The target is an AdoMet activation domain-containing protein from Bacillota, possibly a single domain of it.

Target sequence: MEKIVLNPIKIAYEINEMEVFKDFHTDSKTYKTIIEIIENTGEMIKSRAILKWCNVEKVEQGCVTLMGQTFVSKLLFDKLRQTEKVFINIVTAGDELDAVKGKYPASVVDILKYAILMETRNEVKKYVSEIFGYKDIAELCPGSLPDWPVENNRILFEIINNVGEIGVTLKKDCFMTPLNTVSGILYHGDKDYINCNLCEKISCIGRKKPFNKIEYLRIFS

Starting minibinder sequence: MTLEEVEKALKNVKEDEGPKLTESQKKKMLSALEKYKEKAEENEPQFAVAMVQVGIFLIEDNEYLNAKTIKKALRKILKRLKKI

Co-folded model of the target and the binder:
């Protein structure tokens, strides 16, 4: 299966549309500083992704096999059992903006880097959507799901191979460097199906949708 | 400083369409969040530190935002921080 490197990914910097910044007033010091950083240094931001189009080779109760590697997860099985092909991806906003922390407050640079990662993620989903010919692209991330822990990043890195060409490395604890990096599986999925629906944490600050107890029980009982 | 102490400071801000945060309310909330940030920089994931910093910046927007808006945004941030 073909490996795809997206380097760089163009990001449209519409600050007032970013979730992180939507509650800020446009006349505030923080908002104006973010605009200034984007205007002066936006071209140095090098969002990057590496993707691999994979066949789903074997799907058994509670297991999924991709490229000869087996994942044990009831959630992955549930989401991928009817799927023939997926993208494995690793996406980074990089750390190039760290160079301007001497000129701009480090705290502002860091929250901007986080916001840029979210926008980079959206662009990768758009790219995959065009390839699959489906509008609805869902994702599954190790460490973000009840039964698919972060250690599975090691397997994703083995499948893609040479992830270092986009400047991403896997640490011994299976977290990634640079910090503003996300890994996972992209597939044609139900647009009503996001991680928050299966997270029992009702009061999660990042919750985008309410807990779906019926779906949780269907999958995990 | 614990997230519970930050949450208690936030609870005393009335959620209405009334005035901006008073200087006393602003000082208490900033003090609590700054103390938590210092501890978090040593012991918590980087995104948690970023979220606390977003909270601090929202309080600094008091000149432009009313207390209700700031409290709602901070409540969301504090709930997320409790999940870490």
């Amino acid at each position: 299966m073909e490996k795809i490197v997206l380097n760089p990914i163009k990001i449209a910097y519409e600050i007032n549309e970013m979730e992180v910044f939507k509650d800020f007033h446009t006349d505030s010091k923080t908002y104006k500083t973010i605009i200034e950083i984007i205007e002066n240094t936006g071209e140095m931001i090098k969002s990057r992704a590496i993707l691999k189009w994979c066949n789903v080779e074997k799907v058994e109760q509670g297991c999924v096999t991709l490229m000869g590697q087996t994942f044990v997860s009831k959630l992955l099985f549930d989401k991928l059992r009817q799927t023939e092909k997926v993208f494995i991806n690793i996406v980074t906003a990089g750390d190039e903006l760290d160079a301007v922390k001497g000129k701009y407050p480090a705290s502002v640079v860091d929250i901007l880097k986080y916001a840029i990662l979210m926008e980079t993620r959206n662009e990768v989903k758009k790219y995959v959507s065009e390839i699959f010919g489906y509008k609805d692209i869902a994702e599954l991330c190790p460490g973000s799901l009840p039964d698919w822990p972060v250690e599975n990043n090691r397997i994703l890195f083995e499948i893609i191979n040479n992830v270092g060409e986009i400047g991403v490395t896997l640490k011994k604890d299976c977290f990634m460097t640079p910090l503003n990096t996300v890994s996972g599986i992209l597939y044609h999925g139900d647009k009503d199906y996001i991680n928050c629906n299966l997270c029992e944490k009702i009061s999660c600050i990042g919750r985008k949708k309410p807990f779906n107890k019926i779906e949780y029980l269907r999958i995990f009982s | 400083m614990t997230l519970e102490e930050v949450e208690k400071a936030l609870k005393n801000v009335k959620e209405d369409e009334g005035p901006k945060l008073t200087e006393s309310q602003k000082k208490k909330m900033l003090s609590a969040l700054e103390k938590y940030k210092e501890k978090a920089e040593e012991n918590e994931p980087q995104f948690a530190v970023a979220m606390v910093q977003v909270g601090i910046f929202l309080i600094e927007d008091n000149e432009y935002l009313n207390a209700k808006t700031i409290k709602k945004a901070l409540r969301k941030i504090l709930k997320r921080l409790k999940k870490i």

All structures and binding outcomes here are predictions from modeled complexes, not measurements.

## Design 1: Position 47

Phe47→Gln replaces a residue of the binder's third helix that has no steady target contact. Were the binder to take on this replacement, the predicted result would be improved binding. Gln47 packs against target Tyr114, the binder shifts, and its Arg80 forms a salt bridge with target Glu19. The gain may owe as much to this repositioning as to glutamine itself. Gln47 is carried forward.

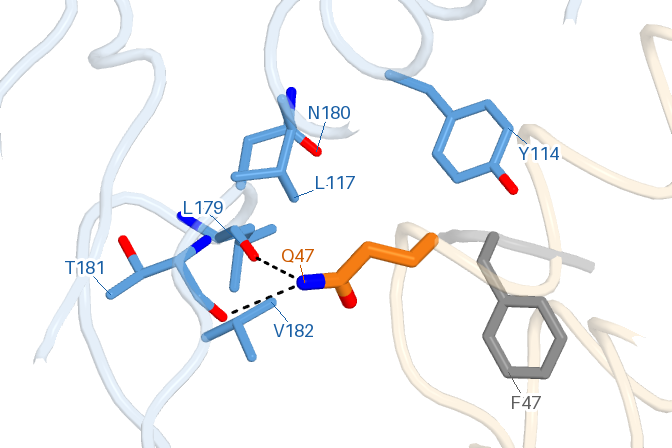
Phe47→Gln near target Tyr114, Leu117 and Leu179, with the old side chain gray, the new one orange and target residues blue. Throughout, dashed lines are the polar contacts of just the one model drawn; the description keeps to bonds found in a majority of the models.

## Design 2: Positions 46 and 83

Gln46→Asn shortens a third-helix side chain that grazes target Leu179, while Lys83→Ser removes a fourth-helix charge in light contact with target Tyr193. As a result, predicted affinity falls sharply from that of the best design so far. No reliable binding arrangement emerges, and such slight original contacts do little to explain why. Both replacements are dropped.

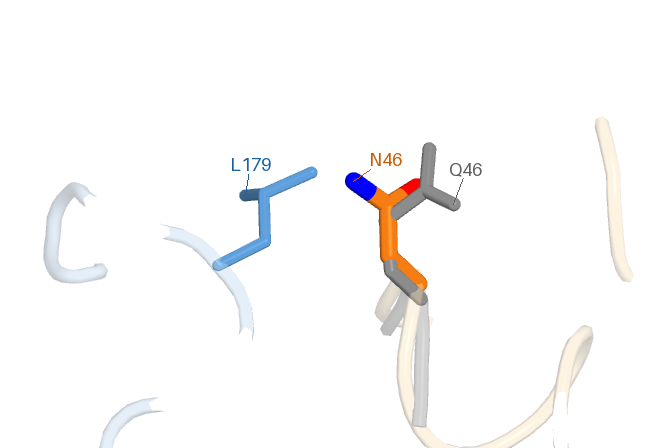
Gln46→Asn, laid onto the earlier pose, beside target Leu179.

## Design 3: Position 44

Glu44→Lys reverses the charge of a binder loop residue with no consistent target contact. The variant is expected to bind far more weakly than the best design so far. The model cannot place it with confidence, and no lost contact accounts for this. Glu44 stays.

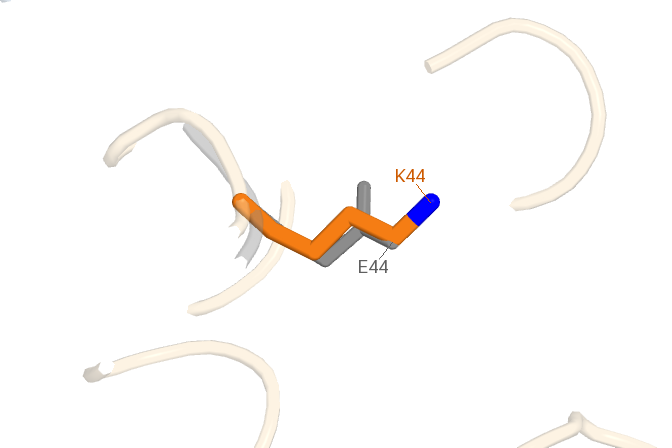
Glu44→Lys, laid onto the earlier pose, with no target residue close enough to be drawn.

## Design 4: Position 46

Gln46→Asn is now made alone, at the residue that brushes target Leu179. Were the binder to adopt it, a large loss of binding would be expected. Again the placement is uncertain, so the replacement at position 83 is not needed for the loss. In this sequence context, the shorter amide perhaps fails to reach a partner. It is not kept.

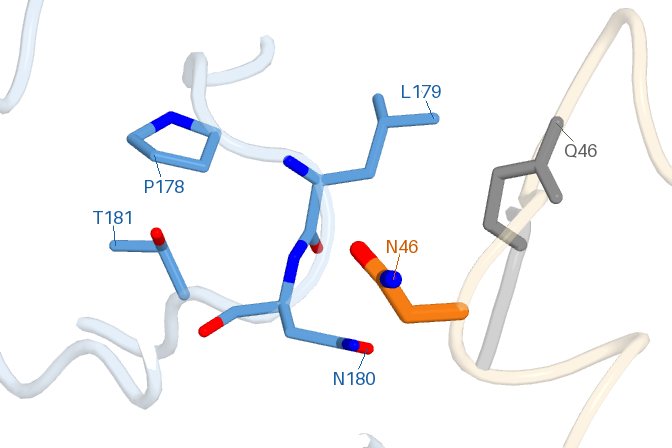
Gln46→Asn, laid onto the earlier pose, near target Pro178, Leu179, Asn180 and Thr181.

## Design 5: Positions 46 and 64

Gln46→Asn, beside target Leu179, is paired with Tyr64→Val, at a binder loop residue resting on target His25 and Asp27. With these replacements, computed affinity decreases steeply, and no dependable complex forms. Since Asn46 alone does the same, little can be inferred about valine, except that it offers no rescue here. Both are set aside.

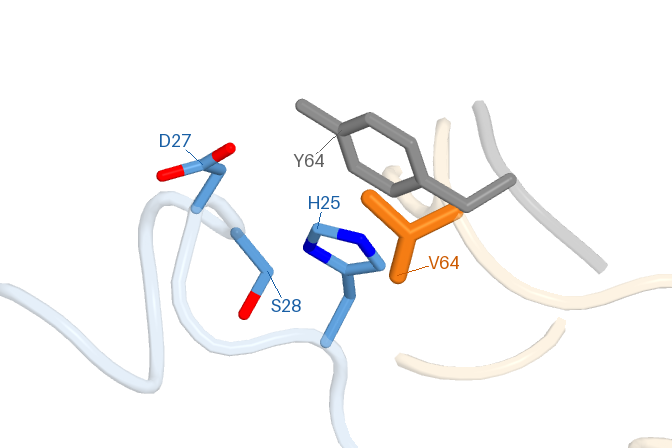
Tyr64→Val, laid onto the earlier pose, near target His25, Asp27 and Ser28.

## Design 6: Position 57

Phe57→Val removes a third-helix ring that lies against target Phe24, Thr30, Ser107, Val108 and Ile111. This variant is predicted to bind much more weakly than the best design so far, and its position on the target becomes uncertain. Valine covers less of this largely hydrophobic patch, and the interface at this stage probably has too little support elsewhere to compensate. Phe57 remains.

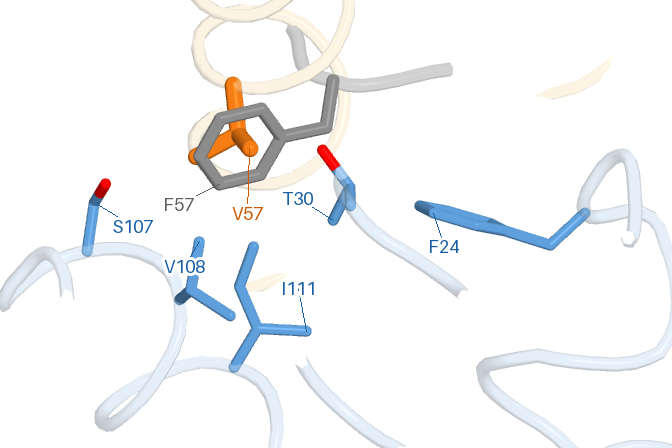
Phe57→Val among target Phe24, Thr30, Ser107, Val108 and Ile111.

## Design 7: Positions 7, 64, 75 and 79

Tyr64→Leu alters the binder's contact with target His25 and Asp27. It comes with Glu7→Asp in the first helix and Arg75→Glu and Lys79→Glu in the fourth, all at residues without steady target contacts. Were the binder to take on this set, modeled binding would be far weaker. No convincing arrangement is found. The lost ring or the two charge reversals could be responsible, but their effects cannot be separated. None is retained.

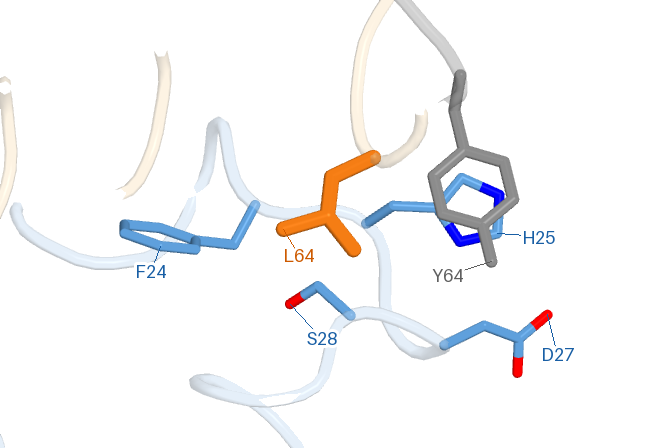
Tyr64→Leu, laid onto the earlier pose, near target Phe24, His25, Asp27 and Ser28.

## Design 8: Positions 50 and 51

Ala50→Ser and Met51→Leu change adjacent third-helix residues that both lean on target Tyr114. As a result, predicted affinity increases. Both new side chains keep that contact, binder Gln47 reaches target Leu117, and the backbone of binder Ile84 hydrogen-bonds to target Ser144. A small serine beside a less flexible leucine may seat the helix better against the tyrosine ring, though neither can be credited alone. Both are carried forward.

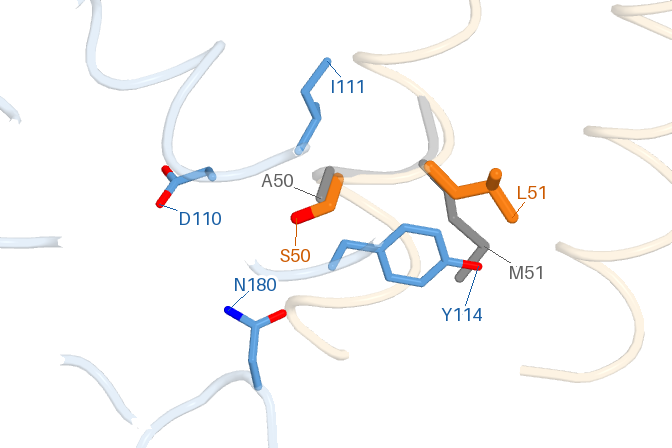
Ala50→Ser and Met51→Leu near target Asp110, Ile111, Tyr114 and Asn180.

## Design 9: Positions 10 and 52

Leu10→Ile changes a first-helix residue touching target Ile205, and Val52→Ala trims a third-helix residue with no steady target contact. The variant is predicted to show stronger binding than the best design so far. Neither new residue consistently touches the target, so the contacts do not explain the gain; altered packing within the binder is one possibility. Both replacements are kept.

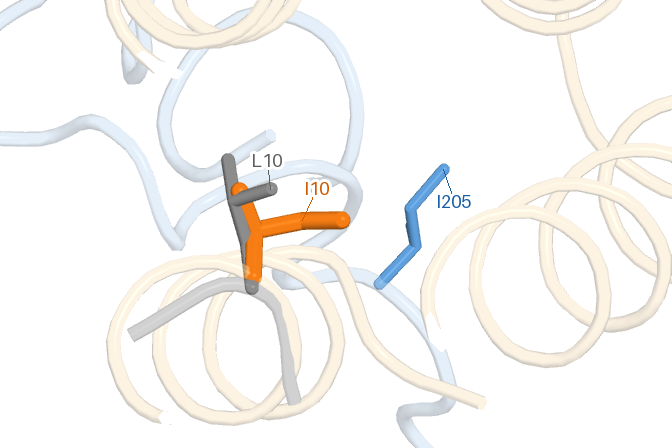
Leu10→Ile near target Ile205.

## Design 10: Position 58

Leu58→Thr puts a smaller, polar side chain where the binder's third helix meets target Asp23 and Phe24. Were the binder to accept it, the computed result would be a large loss of binding. The complex is no longer well defined. Threonine probably covers the target's phenyl ring poorly, and its branching near the backbone is also less suited to a helix. Leu58 stays.

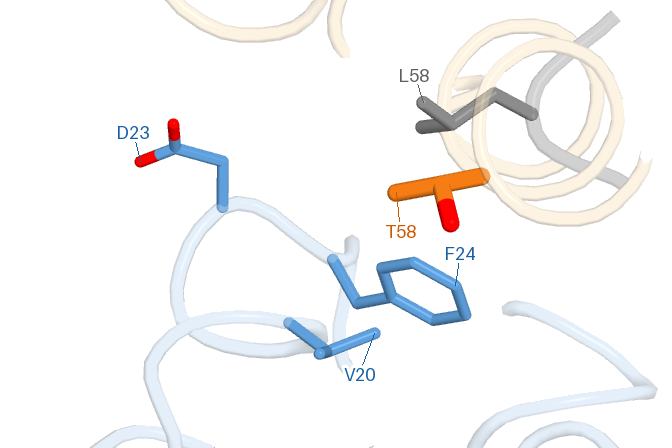
Leu58→Thr near target Val20, Asp23 and Phe24.

## Design 11: Positions 2, 44, 46 and 64

Thr2→Asp, in the first helix, and Glu44→Lys affect binder residues with no steady target contact. They accompany Gln46→Asn, which sits on target Leu179, and Tyr64→Val, which sits on target His25 and Asp27. As a result of these replacements, predicted affinity rises, and all four are carried forward.

The binder shifts. Its Asn46 packs against target Phe175 and Met176 and hydrogen-bonds to the backbone of Met176 and Leu179. Its Val64 rests on target Phe24 and Thr30, making a backbone-to-backbone hydrogen bond with target His25. Binder Lys44 grazes target Phe175, while Asp2 stays out of contact. Binder Pro45 also meets target Gly143, and binder Val49 meets target Phe175 and Leu179. In exchange, binder Gln47 leaves target Tyr114 and Thr181, and binder Gln53 leaves target Ser107.

Three of these replacements appear in earlier designs with far weaker predicted binding. Their value seems to depend on one another or on the changes kept since, which may let the shorter side chains settle into a new fit.

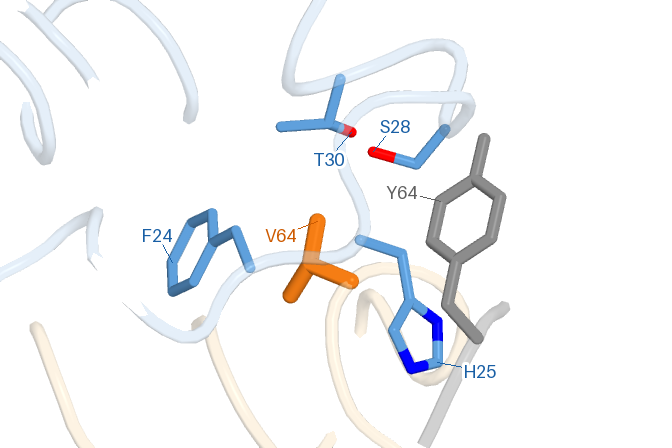
Tyr64→Val near target Phe24, His25, Ser28 and Thr30, with the old binder laid onto the new pose.

## Design 12: Positions 50, 54, 57 and 63

In the third helix, Ser50→Thr acts at target Tyr114, Val54→Met at target Ile111 and Tyr114, and Phe57→Leu at target Phe24, Ser107, Val108 and Ile111. Glu63→Gln changes a binder loop residue that touches target Ser28 and hydrogen-bonds with target His25 and Lys29. The variant is expected to bind far more weakly than the best design so far.

The binder docks differently. Its Thr50 adds target Ile111, and its Met54 spreads over target Val20, Phe24 and Ile111. However, binder Leu57 keeps only Ile111, and Gln63 loses steady contact. Added bulk at 50 and 54 may displace the helix and loop, though no replacement is isolated. All are discarded.

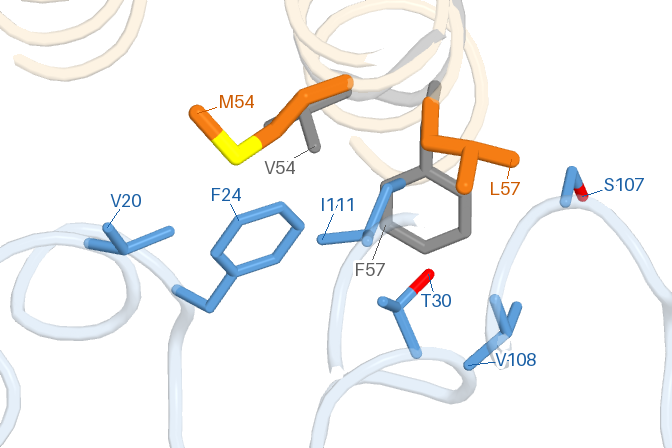
Phe57→Leu and Val54→Met near target Val20, Phe24, Val108 and Ile111, with the old binder laid onto the new pose.

## Design 13: Positions 45 and 80

Pro45→Asn replaces the binder loop residue lying against target Gly143, and Arg80→Ser removes a fourth-helix positive charge close to target Arg121. Were the binder to take on both, predicted binding would weaken.

Binder Asn45 hydrogen-bonds to the Gly143 backbone, and Ser80 makes no steady contact. Binder Lys44 gains a salt bridge with target Asp173 and packs on target Phe175, which binder Val49 leaves. New polar bonds and relief from a like charge apparently do not offset the lost packing or proline's rigidity, but the cause is unresolved. Neither replacement is kept.

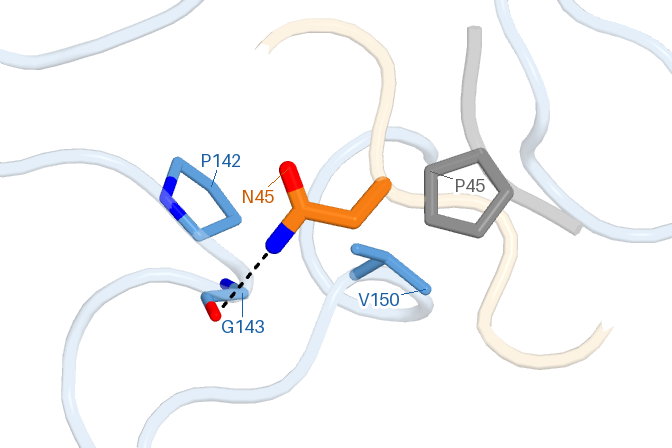
Pro45→Asn near target Pro142, Gly143 and Val150.

## Design 14: Positions 57 and 64

Phe57→Leu changes the binder's contact with target Phe24, Ser107, Val108 and Ile111. Val64→Ser changes the loop residue that rests on target Phe24 and Thr30 and bonds to the His25 backbone. As a result, modeled affinity decreases.

Leu57 retains most of the ring's partners, but Ser64 only skims target His25 and Asp27. The binder shifts: its Asn46 trades target Phe175 and the Met176 backbone bond for Leu179 packing and a bond to Asn180, its Pro45 leaves target Gly143, and its Gln47 returns to target Tyr114. Reduced hydrophobic cover around target Phe24 may loosen the whole fit. Both replacements are dropped.

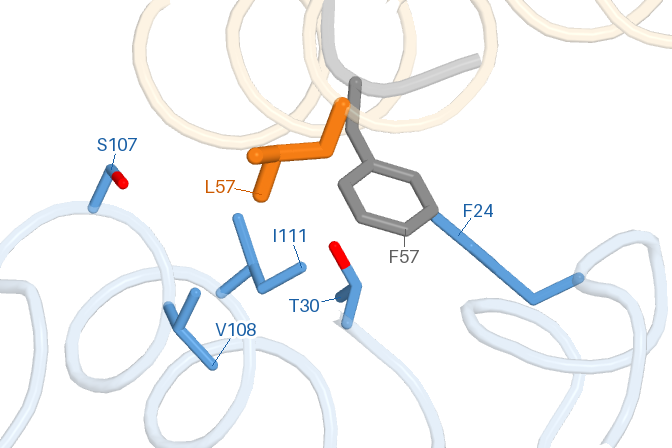
Phe57→Leu among target Phe24, Thr30, Ser107, Val108 and Ile111, with the old binder laid onto the new pose.

## Design 15: Positions 45 and 57

Pro45→Asn, at target Gly143, is combined with Phe57→Val, at the patch around target Phe24 and Ile111. The variant is predicted to bind about as well as the best design so far.

In a shifted arrangement, binder Val57 touches target Phe24, Thr30, Ser107 and Ile111, while Asn45 grazes Gly143. Binder Glu4 forms a salt bridge with target Lys201, and binder Lys44 meets target Val150 and Asp173. Binder Val49 loses target Phe175, and binder Val64 loses target Phe24 and the His25 bond. Gains and losses seem to balance, suggesting that this more developed interface can tolerate valine at 57, unlike that of Design 6. Neither replacement is adopted.

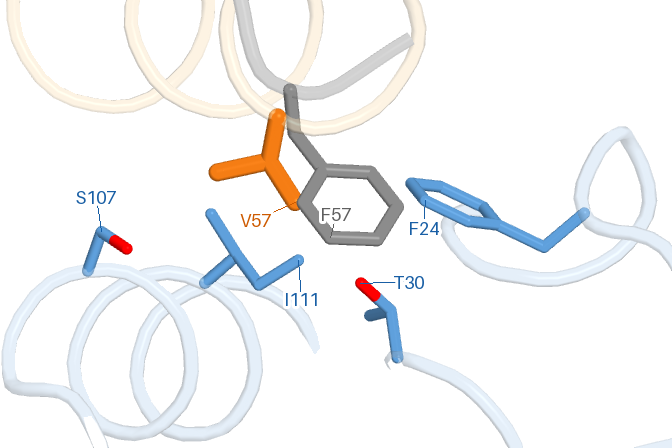
Phe57→Val near target Phe24, Thr30, Ser107 and Ile111, with the old binder laid onto the new pose.

## Design 16: Positions 51, 53, 57 and 84

Leu51→Asn alters a light contact with target Tyr114, and Gln53→Glu alters one with target Asp110. Phe57→Tyr adds a hydroxyl to the ring lying on target Phe24 and Ile111, while Ile84→Val trims the binder's last residue, which brushes target Gly143 and Ser144. Were the binder to take on this group, a large loss of binding would be predicted. No trustworthy placement remains. Repulsion from Asp110 and polar groups against hydrophobic surfaces are plausible causes, neither tested alone. The group is discarded.

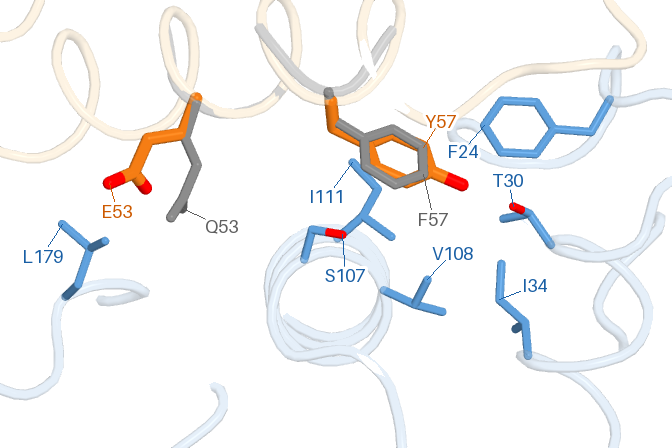
Phe57→Tyr and Gln53→Glu, laid onto the earlier pose, near target Phe24, Ser107, Ile111 and Leu179.

## Design 17: Positions 63, 64, 80 and 84

Glu63→Arg and Val64→Ile change the binder loop that runs along target Phe24, His25 and Ser28 through Thr30. Arg80→Leu removes the charge near target Arg121, and Ile84→Val shortens the residue grazing target Gly143 and Ser144. With these replacements, computed affinity drops sharply, and the model finds no secure arrangement. Arginine probably cannot replace glutamate's bond to the target Lys29 backbone, and isoleucine may crowd the loop, though the other changes could contribute. None is kept.

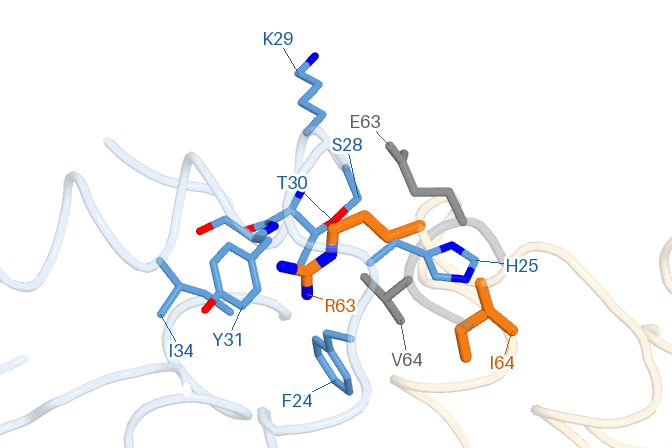
Glu63→Arg and Val64→Ile, laid onto the earlier pose, near target Phe24, His25, Ser28, Lys29 and Thr30.

## Design 18: Positions 46 and 50

Asn46→Gln and Ser50→Ala restore two starting residues. Binder Asn46 packs against target Phe175 and Met176 and bonds to the backbone of Met176 and Leu179, while binder Ser50 touches target Tyr114. This variant is predicted to bind far more weakly than the best design so far.

The binder sits differently, with Gln46 on target Tyr114 and Ala50 on target Ile111 and Tyr114. The longer amide likely misses the backbone bonds available in this context, although alanine's share of the loss is unknown. Both reversions are dropped.

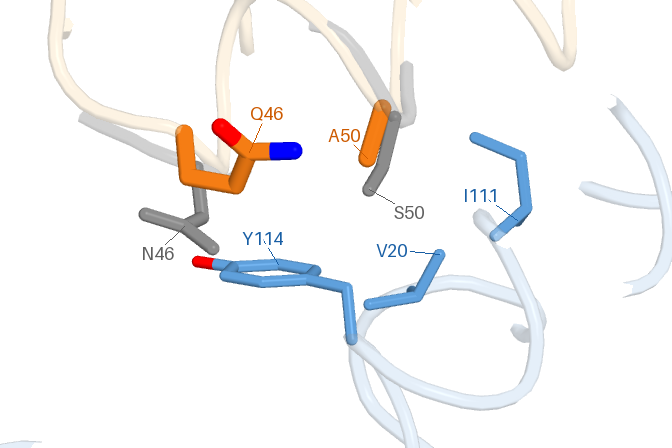
Asn46→Gln and Ser50→Ala near target Val20, Ile111 and Tyr114, with the old binder laid onto the new pose.

## What the predictions favor

The best design overall is Design 11, with a confidently modeled interface and far stronger predicted binding than the start. It carries Thr2→Asp, Leu10→Ile, Glu44→Lys, Gln46→Asn, Phe47→Gln, Ala50→Ser, Met51→Leu, Val52→Ala and Tyr64→Val.

Final sequence: MDLEEVEKAIKNVKEDEGPKLTESQKKKMLSALEKYKEKAEENKPNQAVSLAQVGIFLIEDNEVLNAKTIKKALRKILKRLKKI

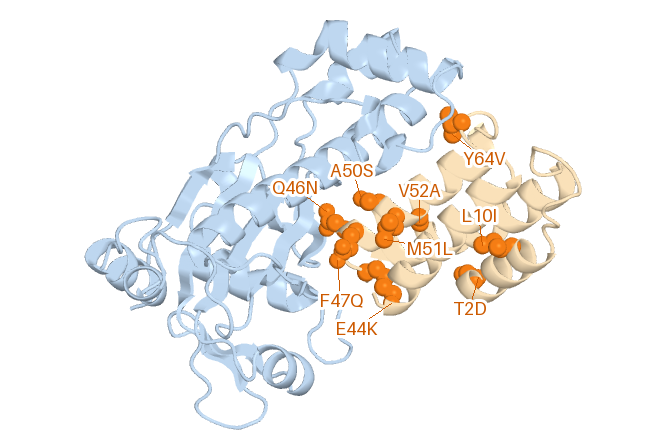
The final complex, with the target pale blue, the binder pale orange and side chains that differ from the start as orange spheres.

The predictions favor a helix that covers the target's hydrophobic surface around Phe24, Val108, Ile111 and Tyr114. The binder supplies a small residue at 50, valine at 54, leucine at 58 and a nonpolar side chain at 57, where phenylalanine is the safest choice and valine is tolerated in only one context. Binder Gln53 offers a neutral partner to target Asp110.

At one end of this helix, the models favor a short amide, binder Asn46, bonded to the backbone of target Met176 and Leu179. Beside it, binder Pro45 packs on target Gly143 and binder Val49 on target Phe175 and Leu179. At the other end, binder Asp61 and Glu63 hydrogen-bond to target Thr30 and the Lys29 backbone, respectively. Compact, nonpolar binder Val64 pairs its backbone with target His25 and joins binder Leu65 against target Phe24.

The clearest replacement to avoid is a small polar residue at 58. Combined replacements also caution against bulk at 50 and 54, polarity at 57 and 64, acid at 53 and loss of Glu63. Neither design that removes the like charge at 80 improves predicted binding. Finally, these preferences depend on context: Asn46 and Lys44 each sharply weaken predicted binding in an early design, yet both belong to the best one.